Designing a minibinder against a fungal cytochrome b5-like protein

The target is a cytochrome b5-like heme/steroid binding domain-containing protein from Ascomycota.

Target sequence: MSDAQKPERTRPRFAPKEPIELDPPQSTPISREFLAQCNGAEGSQQGNRLLIAIRGKVFDVTRNQDAYGPGKGYNIFCGSEASRALALTSLERKDVEGDLEGKLDDLTPEQIQTLVDWETFFGYRYNVVGLLEGSAFL

Starting minibinder: MTKEEIKERKKEAEELVNKRDDKEAVKELKKLLKNLLKEYIEENKGTKKGKQVKKIANVFAVAVKLGTEEADFMLEFIVRAFFGIPLQ

The predicted pose of the binder on its target:
């Protein structure tokens, strides 16, 4: 029974080194049409907001322009339900296009755990500003 | 790569992932993954598994270019994705 007694087990896995103060999570219904405007695109009515839906929870990642801003490597997730792409560890557009939330039946348990771990990572860092209307995850 | 090499490289990668707050461990993990992905793709050119790993390598390249906390976190999932393929 040699459980690891790590000296620093107090910080949860995926938590940031320095805690981030977050607003209480919101349950405001967010339409897919509104979400789609929140990707930083020039000319979008909501272009200063960067929103990502993960398992139906809509996270506001606007503070992290370096990762999610227009032209940045993870911008592809913004404006969409990113659960499939995150589970697959994919930056391919086909994995974020359309409403893919019901198309997870082909994923392995490890891929599903990756999605859960991403959701946990986001939950420590970004406000939940609403819930995606009609999401099968909710 | 042999079955023994895959097993040994997986253990190395997992140990480095567990030290992700250590910047030197992250740098070492990036070096390990770069070499590992390149080697596998070259040895498996044109196969389904080689094409699958090439997609993972593209995600890796983006993560390295970003150099952010999110990108370093992605390295753990790149390890899972690569070693989750039946690489033999």

Every structure and binding outcome here is a prediction from a computed model, not a measurement.

The first variant, V59I+E70Y, leaves the binder's predicted hold far looser than that of the template, meaning the best design so far, here the starting one. On the binder's helix 3, Val59 rests against the target's Thr89, Ser90 and Leu91. Isoleucine loses Ser90 but adds a backbone hydrogen bond to target Tyr74. On helix 4, Glu70 hydrogen-bonds to the target's Asn64, Tyr68 and Tyr126, and tyrosine drops the bond to Tyr68. Binder Met74 also parts from target Tyr74. This variant alone cannot show which change is responsible.

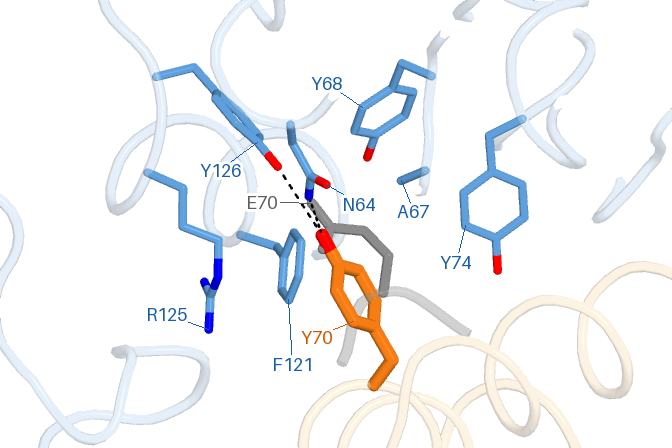
E70Y, with the old side chain in gray, the new one in orange and target residues, including Asn64, Tyr68 and Tyr126, in blue. In every panel, a dashed line is a polar contact in that particular model; the text counts only contacts that most of the models share.

Should E70Y be made alone, recognition of the target is predicted to deteriorate sharply. The tyrosine still lies against target Phe121 and bonds to Tyr126, but the bonds to Asn64 and Tyr68 are gone. A compact carboxylate can accept hydrogen bonds from several directions, which a bulky ring with one hydroxyl probably cannot match.

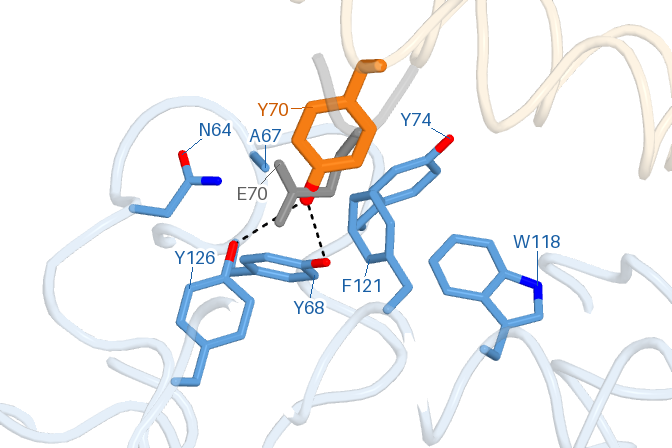
E70Y on its own, among the target's Asn64, Tyr68, Phe121 and Tyr126.

Versus the template, R20H is predicted to bind far worse. Arg20 sits in a binder loop near the target's Arg13, so a mostly neutral histidine might seem a way to ease repulsion. Yet the variant cannot be placed reliably on the target, and the old contacts do not explain why.

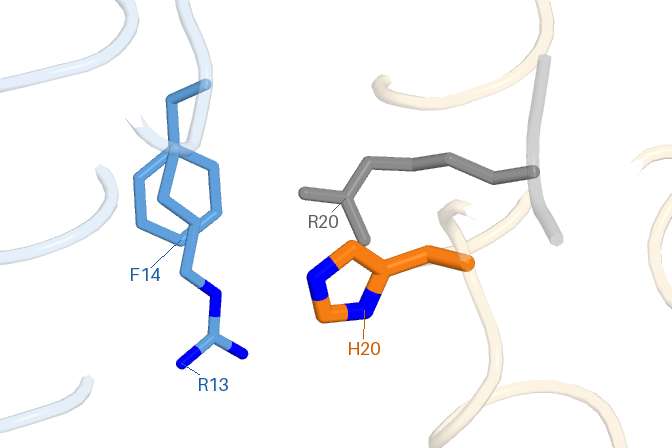
R20H beside the target's Arg13 and Phe14.

The binder is changed by E70T+E76A, and what follows is a large impairment in predicted binding. The binder sits differently, with the short Thr70 bonding to target Asn64 and touching Ala67, but no longer reaching Tyr68, Phe121 or Tyr126. Further along helix 4, Glu76 forms a salt bridge with target Arg13, whereas alanine lies against target Phe14 and Trp118. The new nonpolar contacts apparently cannot make up for the lost polar ones.

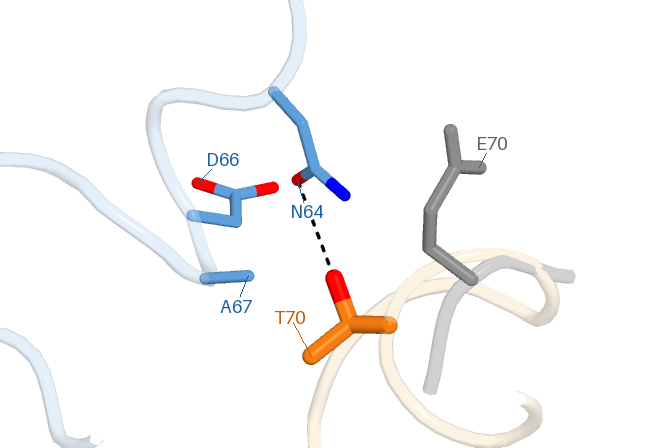
E70T near the target's Asn64, Asp66 and Ala67, with the old binder laid onto the new pose.

With I78M+R80K, predicted binding goes up. Both changes are on helix 4. Ile78 has no lasting contact with the target, while methionine just grazes its Thr89. Lys80 keeps the salt bridge that Arg80 makes with target Asp117 and stays near the like-charged Arg13, but gives up a hydrogen bond to Thr114. These small differences do not clearly explain the gain, and neither change can be credited alone. Both go into the template.

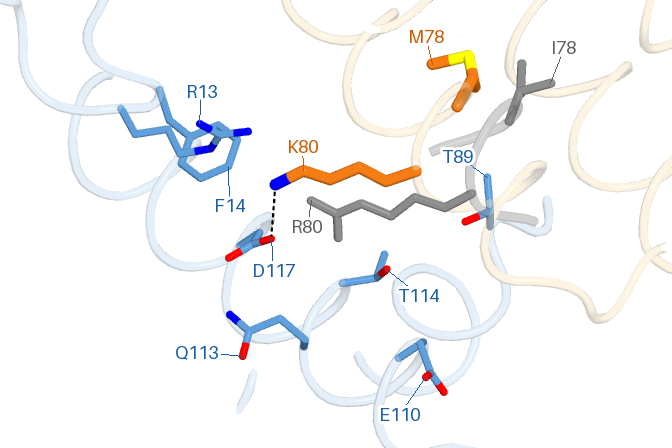
I78M+R80K, with the target's Arg13, Thr89, Thr114 and Asp117.

Q52F+V59I leaves the modelled hold far looser than the new template's. Binder Gln52, on helix 3, only brushes target Gln111, while Val59 nestles among the target's Tyr74, Thr89, Ser90 and Leu91. No trustworthy complex emerges for the variant. Isoleucine's extra carbon may crowd a snug site, but here, as before, V59I comes with another change that could be to blame.

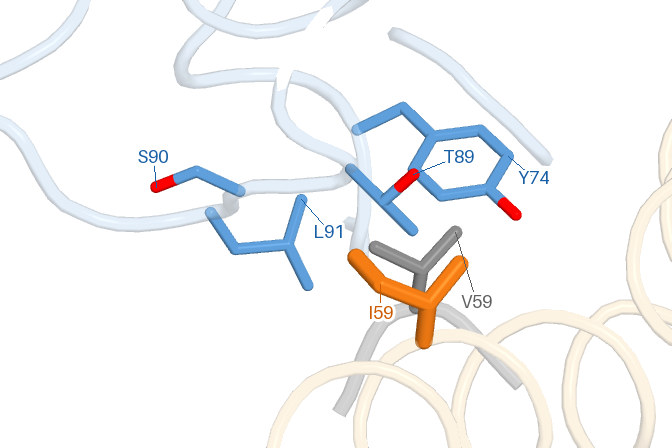
V59I among the target's Tyr74, Thr89, Ser90 and Leu91.

Should F73E be made, recognition is expected to deteriorate greatly. In the template, Phe73 on helix 4 lies against the target's Phe14 and Phe121. With glutamate, the model finds no convincing way to seat the binder. The likely trouble is that a charged group is costly to bury among aromatic rings.

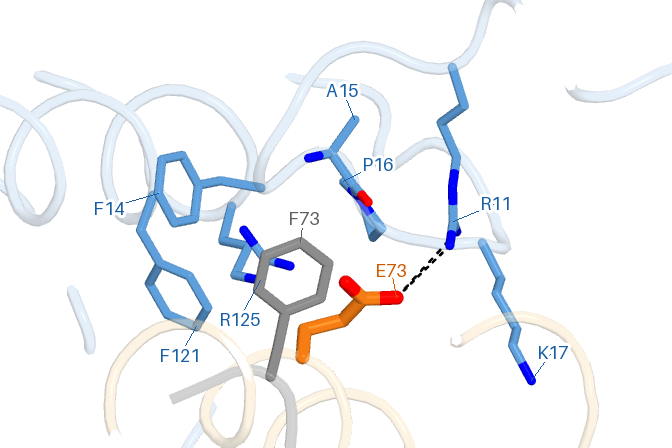
F73E, with the target's Phe14, Ala15, Pro16 and Phe121.

Compared with the template, E70Q+F77Q binds far worse in the prediction. Binder Glu70 now has a salt bridge to target Arg63 as well as its bond to Tyr126, and binder Phe77, also on helix 4, presses into the target's Phe14, Asp117, Trp118 and Phe121. Glutamine removes the charge at one site and puts a polar amide into the largely aromatic other. Either could be why the variant's placement is uncertain.

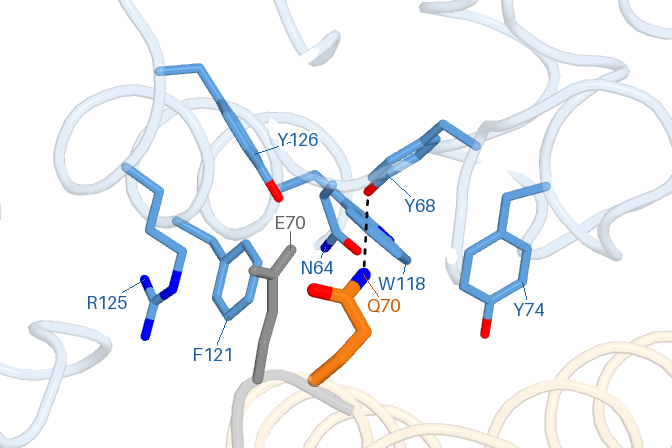
E70Q among the target's Asn64, Tyr68, Arg125 and Tyr126.

The binder is changed by F77I, and an enhancement of predicted binding follows. Isoleucine touches the same target residues as the ring it replaces: Phe14, Asp117, Trp118 and Phe121. Nearby, binder Glu76 gains contact with target Phe14. Meanwhile binder Lys55 loses its salt bridge to target Glu92, and the binder's Glu69 and Phe73 leave the target's Lys17 and Phe121, respectively. The contacts alone do not account for the gain, though a smaller hydrophobic side chain may let the helix settle more comfortably. F77I joins the template.

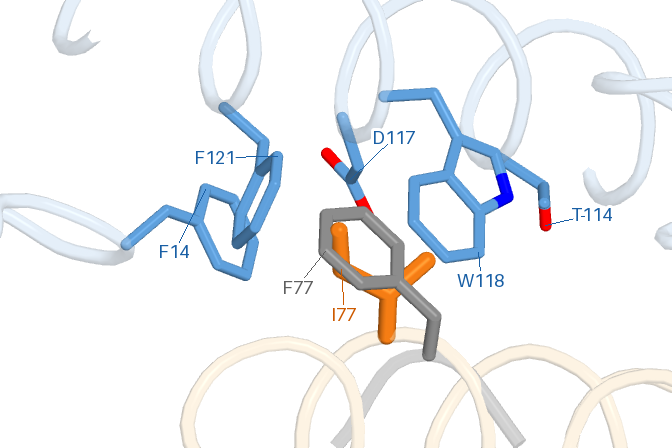
F77I against the target's Phe14, Asp117, Trp118 and Phe121.

With G84A, predicted binding stays about where it is. Gly84, at the end of helix 4, scarcely reaches target Glu110, and alanine's methyl group makes a fuller contact. That seems to count for little at the edge of the interface, and the template keeps glycine.

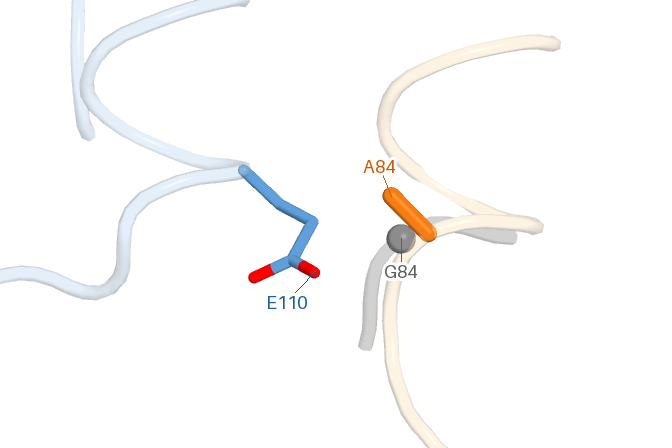
G84A beside the target's Glu110.

F73W+E76Q leaves the computed hold looser. Binder Phe73, which by now rests on the target's Ala15 and Pro16, becomes a tryptophan that meets Arg11 and Phe121 instead. Binder Gln76 cannot form the salt bridge to target Arg13, and only skims that residue and Phe14. A hydrogen bond between the backbones of binder Ile56 and target Thr89 also goes, although binder Lys55 regains its bridge to target Glu92. The lost charge is a plausible cause, but the larger ring may contribute.

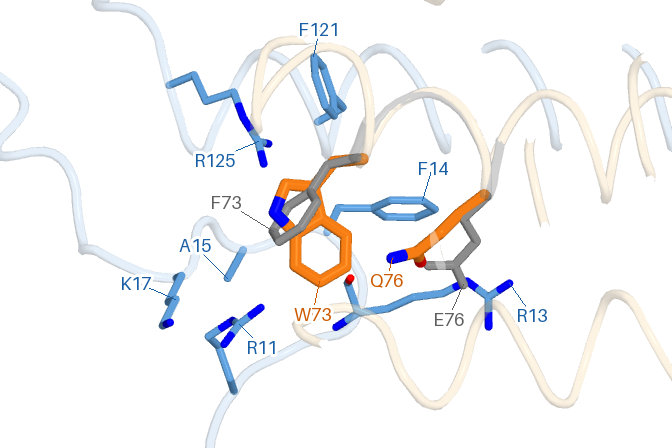
F73W+E76Q, with the target's Arg11, Arg13, Phe14 and Phe121.

Should K55T be made, predicted recognition deteriorates steeply. From helix 3, Lys55 stretches along the target's Ser90 and Glu92 and forms a salt bridge with Asp95, despite the nearby Lys94. Threonine keeps only the Ser90 contact, and the backbone bond between binder Ile56 and target Thr89 is lost. The site appears to need lysine's reach, its charge or both.

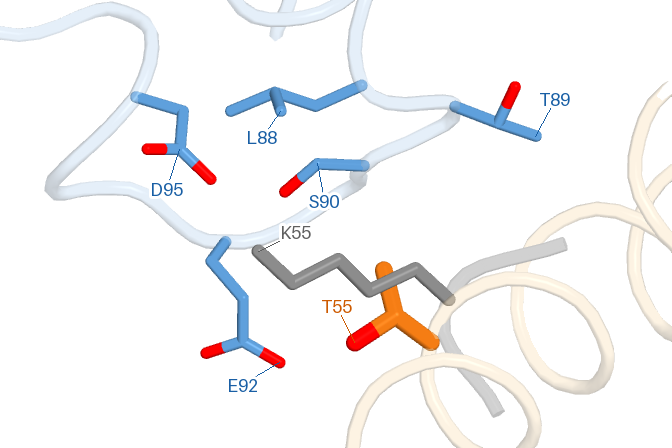
K55T near the target's Ser90, Glu92 and Asp95.

Versus the template, E76H+A81I is expected to bind far worse. Histidine reduces the salt bridge with target Arg13 to a hydrogen bond and loses contact with Phe14. Ala81 on helix 4 lightly touches the target's Thr89 and Thr114, yet the larger isoleucine finds no stable partner. The binder shifts: its Lys55 trades target Asp95 for Glu92, and its Ile56 loses the backbone bond. New links from binder Arg20 to target Arg11 and from binder Glu69 to target Arg125 apparently do not compensate.

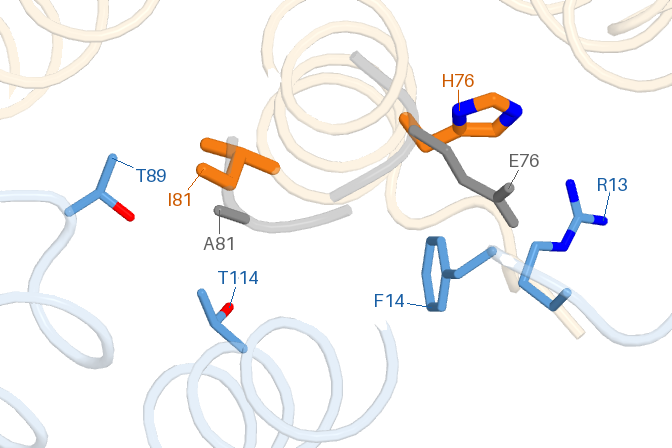
E76H+A81I, with the target's Arg13, Phe14, Thr89 and Thr114.

The binder is changed by I77W, and the result is a severe impairment of modelled binding. Ile77 fits against the target's Phe14, Asp117, Trp118 and Phe121, whereas tryptophan yields no dependable arrangement of the two proteins. Since isoleucine does better than phenylalanine and far better than tryptophan, this hydrophobic site probably has limited room.

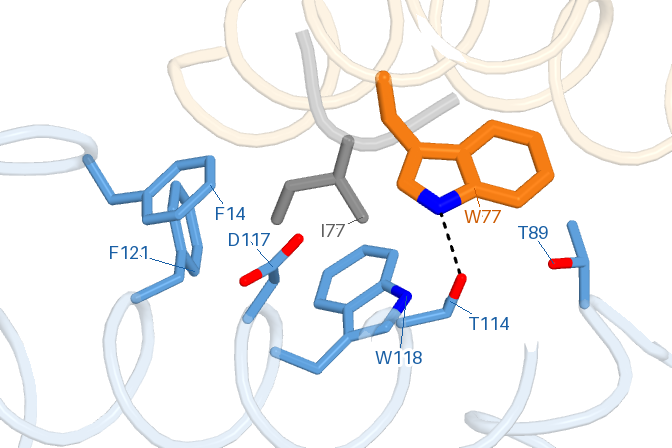
I77W among the target's Phe14, Asp117, Trp118 and Phe121.

With G84N, computed binding roughly stays put. Like alanine, asparagine leans on target Glu110, and binder Met78 also picks up a contact with target Trp118. Again, added contact brings no clear benefit, and glycine stays.

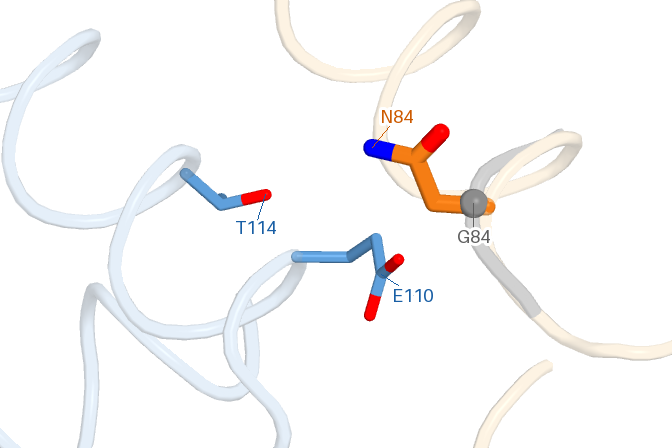
G84N near the target's Glu110 and Thr114.

E76F leaves the predicted hold much looser. Glutamate pairs with target Arg13 and lies against Phe14, while phenylalanine makes no consistent contact. Binder Phe73 gains the target's Phe14 and Phe121, but binder Lys55 leaves target Ser90 and swaps its bridge from Asp95 to Glu92. This variant isolates position 76, and because every replacement there comes with a setback, the salt bridge to Arg13 probably matters.

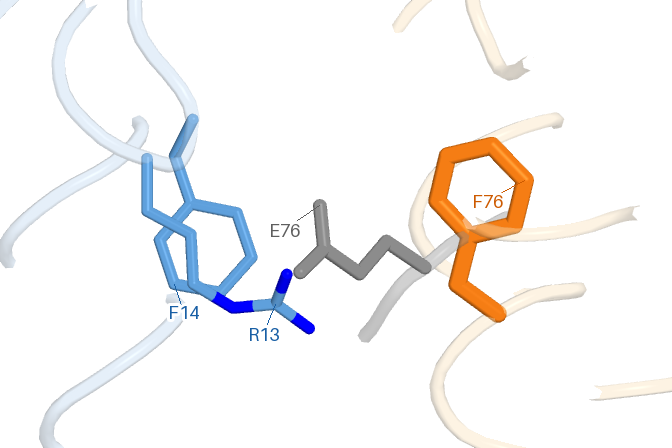
E76F beside the target's Arg13 and Phe14.

Should R20M+K55L be made, recognition is predicted to deteriorate markedly. In the template, binder Arg20 hydrogen-bonds to the backbone of target Arg11, and binder Lys55 bridges to target Asp95. Neither hydrophobic replacement stays in touch with the target. The binder shifts, and its Ile56 and Val59 lose their backbone hydrogen bonds to the target's Thr89 and Tyr74, though its Glu69 and Phe73 gain contacts. Together with R20H and K55T, this suggests that both sites suit long, positively charged side chains.

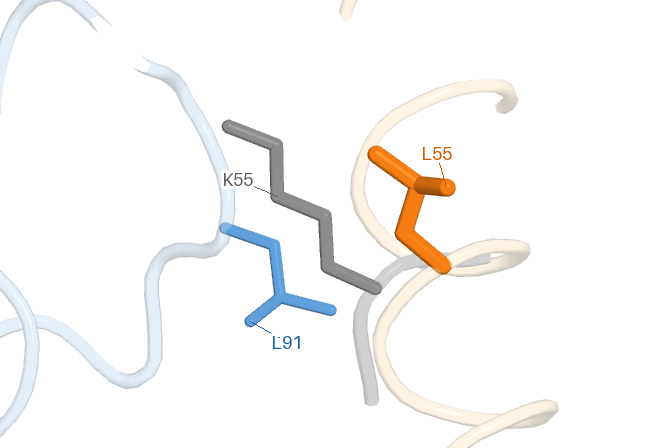
K55L near the target's Leu91, with the old binder laid onto the new pose.

The best design overall carries F77I+I78M+R80K. It is predicted to bind far better than the starting design, and its interface is modelled with confidence.

Final sequence: MTKEEIKERKKEAEELVNKRDDKEAVKELKKLLKNLLKEYIEENKGTKKGKQVKKIANVFAVAVKLGTEEADFMLEIMVKAFFGIPLQ

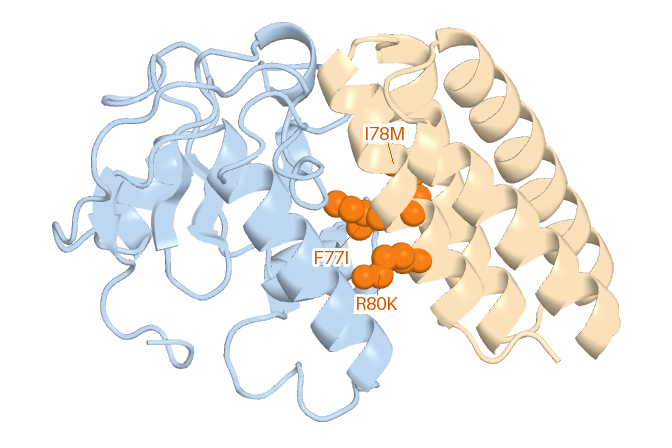
The whole final complex, with the target in pale blue, the binder in pale orange and the side chains of F77I+I78M+R80K as orange spheres.

The predictions favor a binder that covers the target's aromatic patch of Phe14, Trp118 and Phe121 with hydrophobic side chains of moderate size. Isoleucine is the best of those tried at binder position 77, with Met74 alongside it and Phe73 against the target's Ala15 and Pro16. On helix 3, Val59, Val62 and Leu66 gather around target Tyr74, and Ile56 bonds to the backbone of target Thr89, though no variant tests any of these helix 3 residues alone.

Around that core, the predictions favor matched charges: binder Glu70 with target Arg63 and the neighboring hydrogen-bond donors, Glu76 with target Arg13, Lys55 with target Asp95, and Lys80 with target Asp117. The benefit of Lys80 is seen only together with Met78. Binder Arg20 looks worth keeping despite the positive charges near it, while position 84 accepts glycine, alanine or asparagine about equally. The predictions argue against tryptophan at 77, an acid at 73, and giving up the charges at 20, 55, 70 or 76.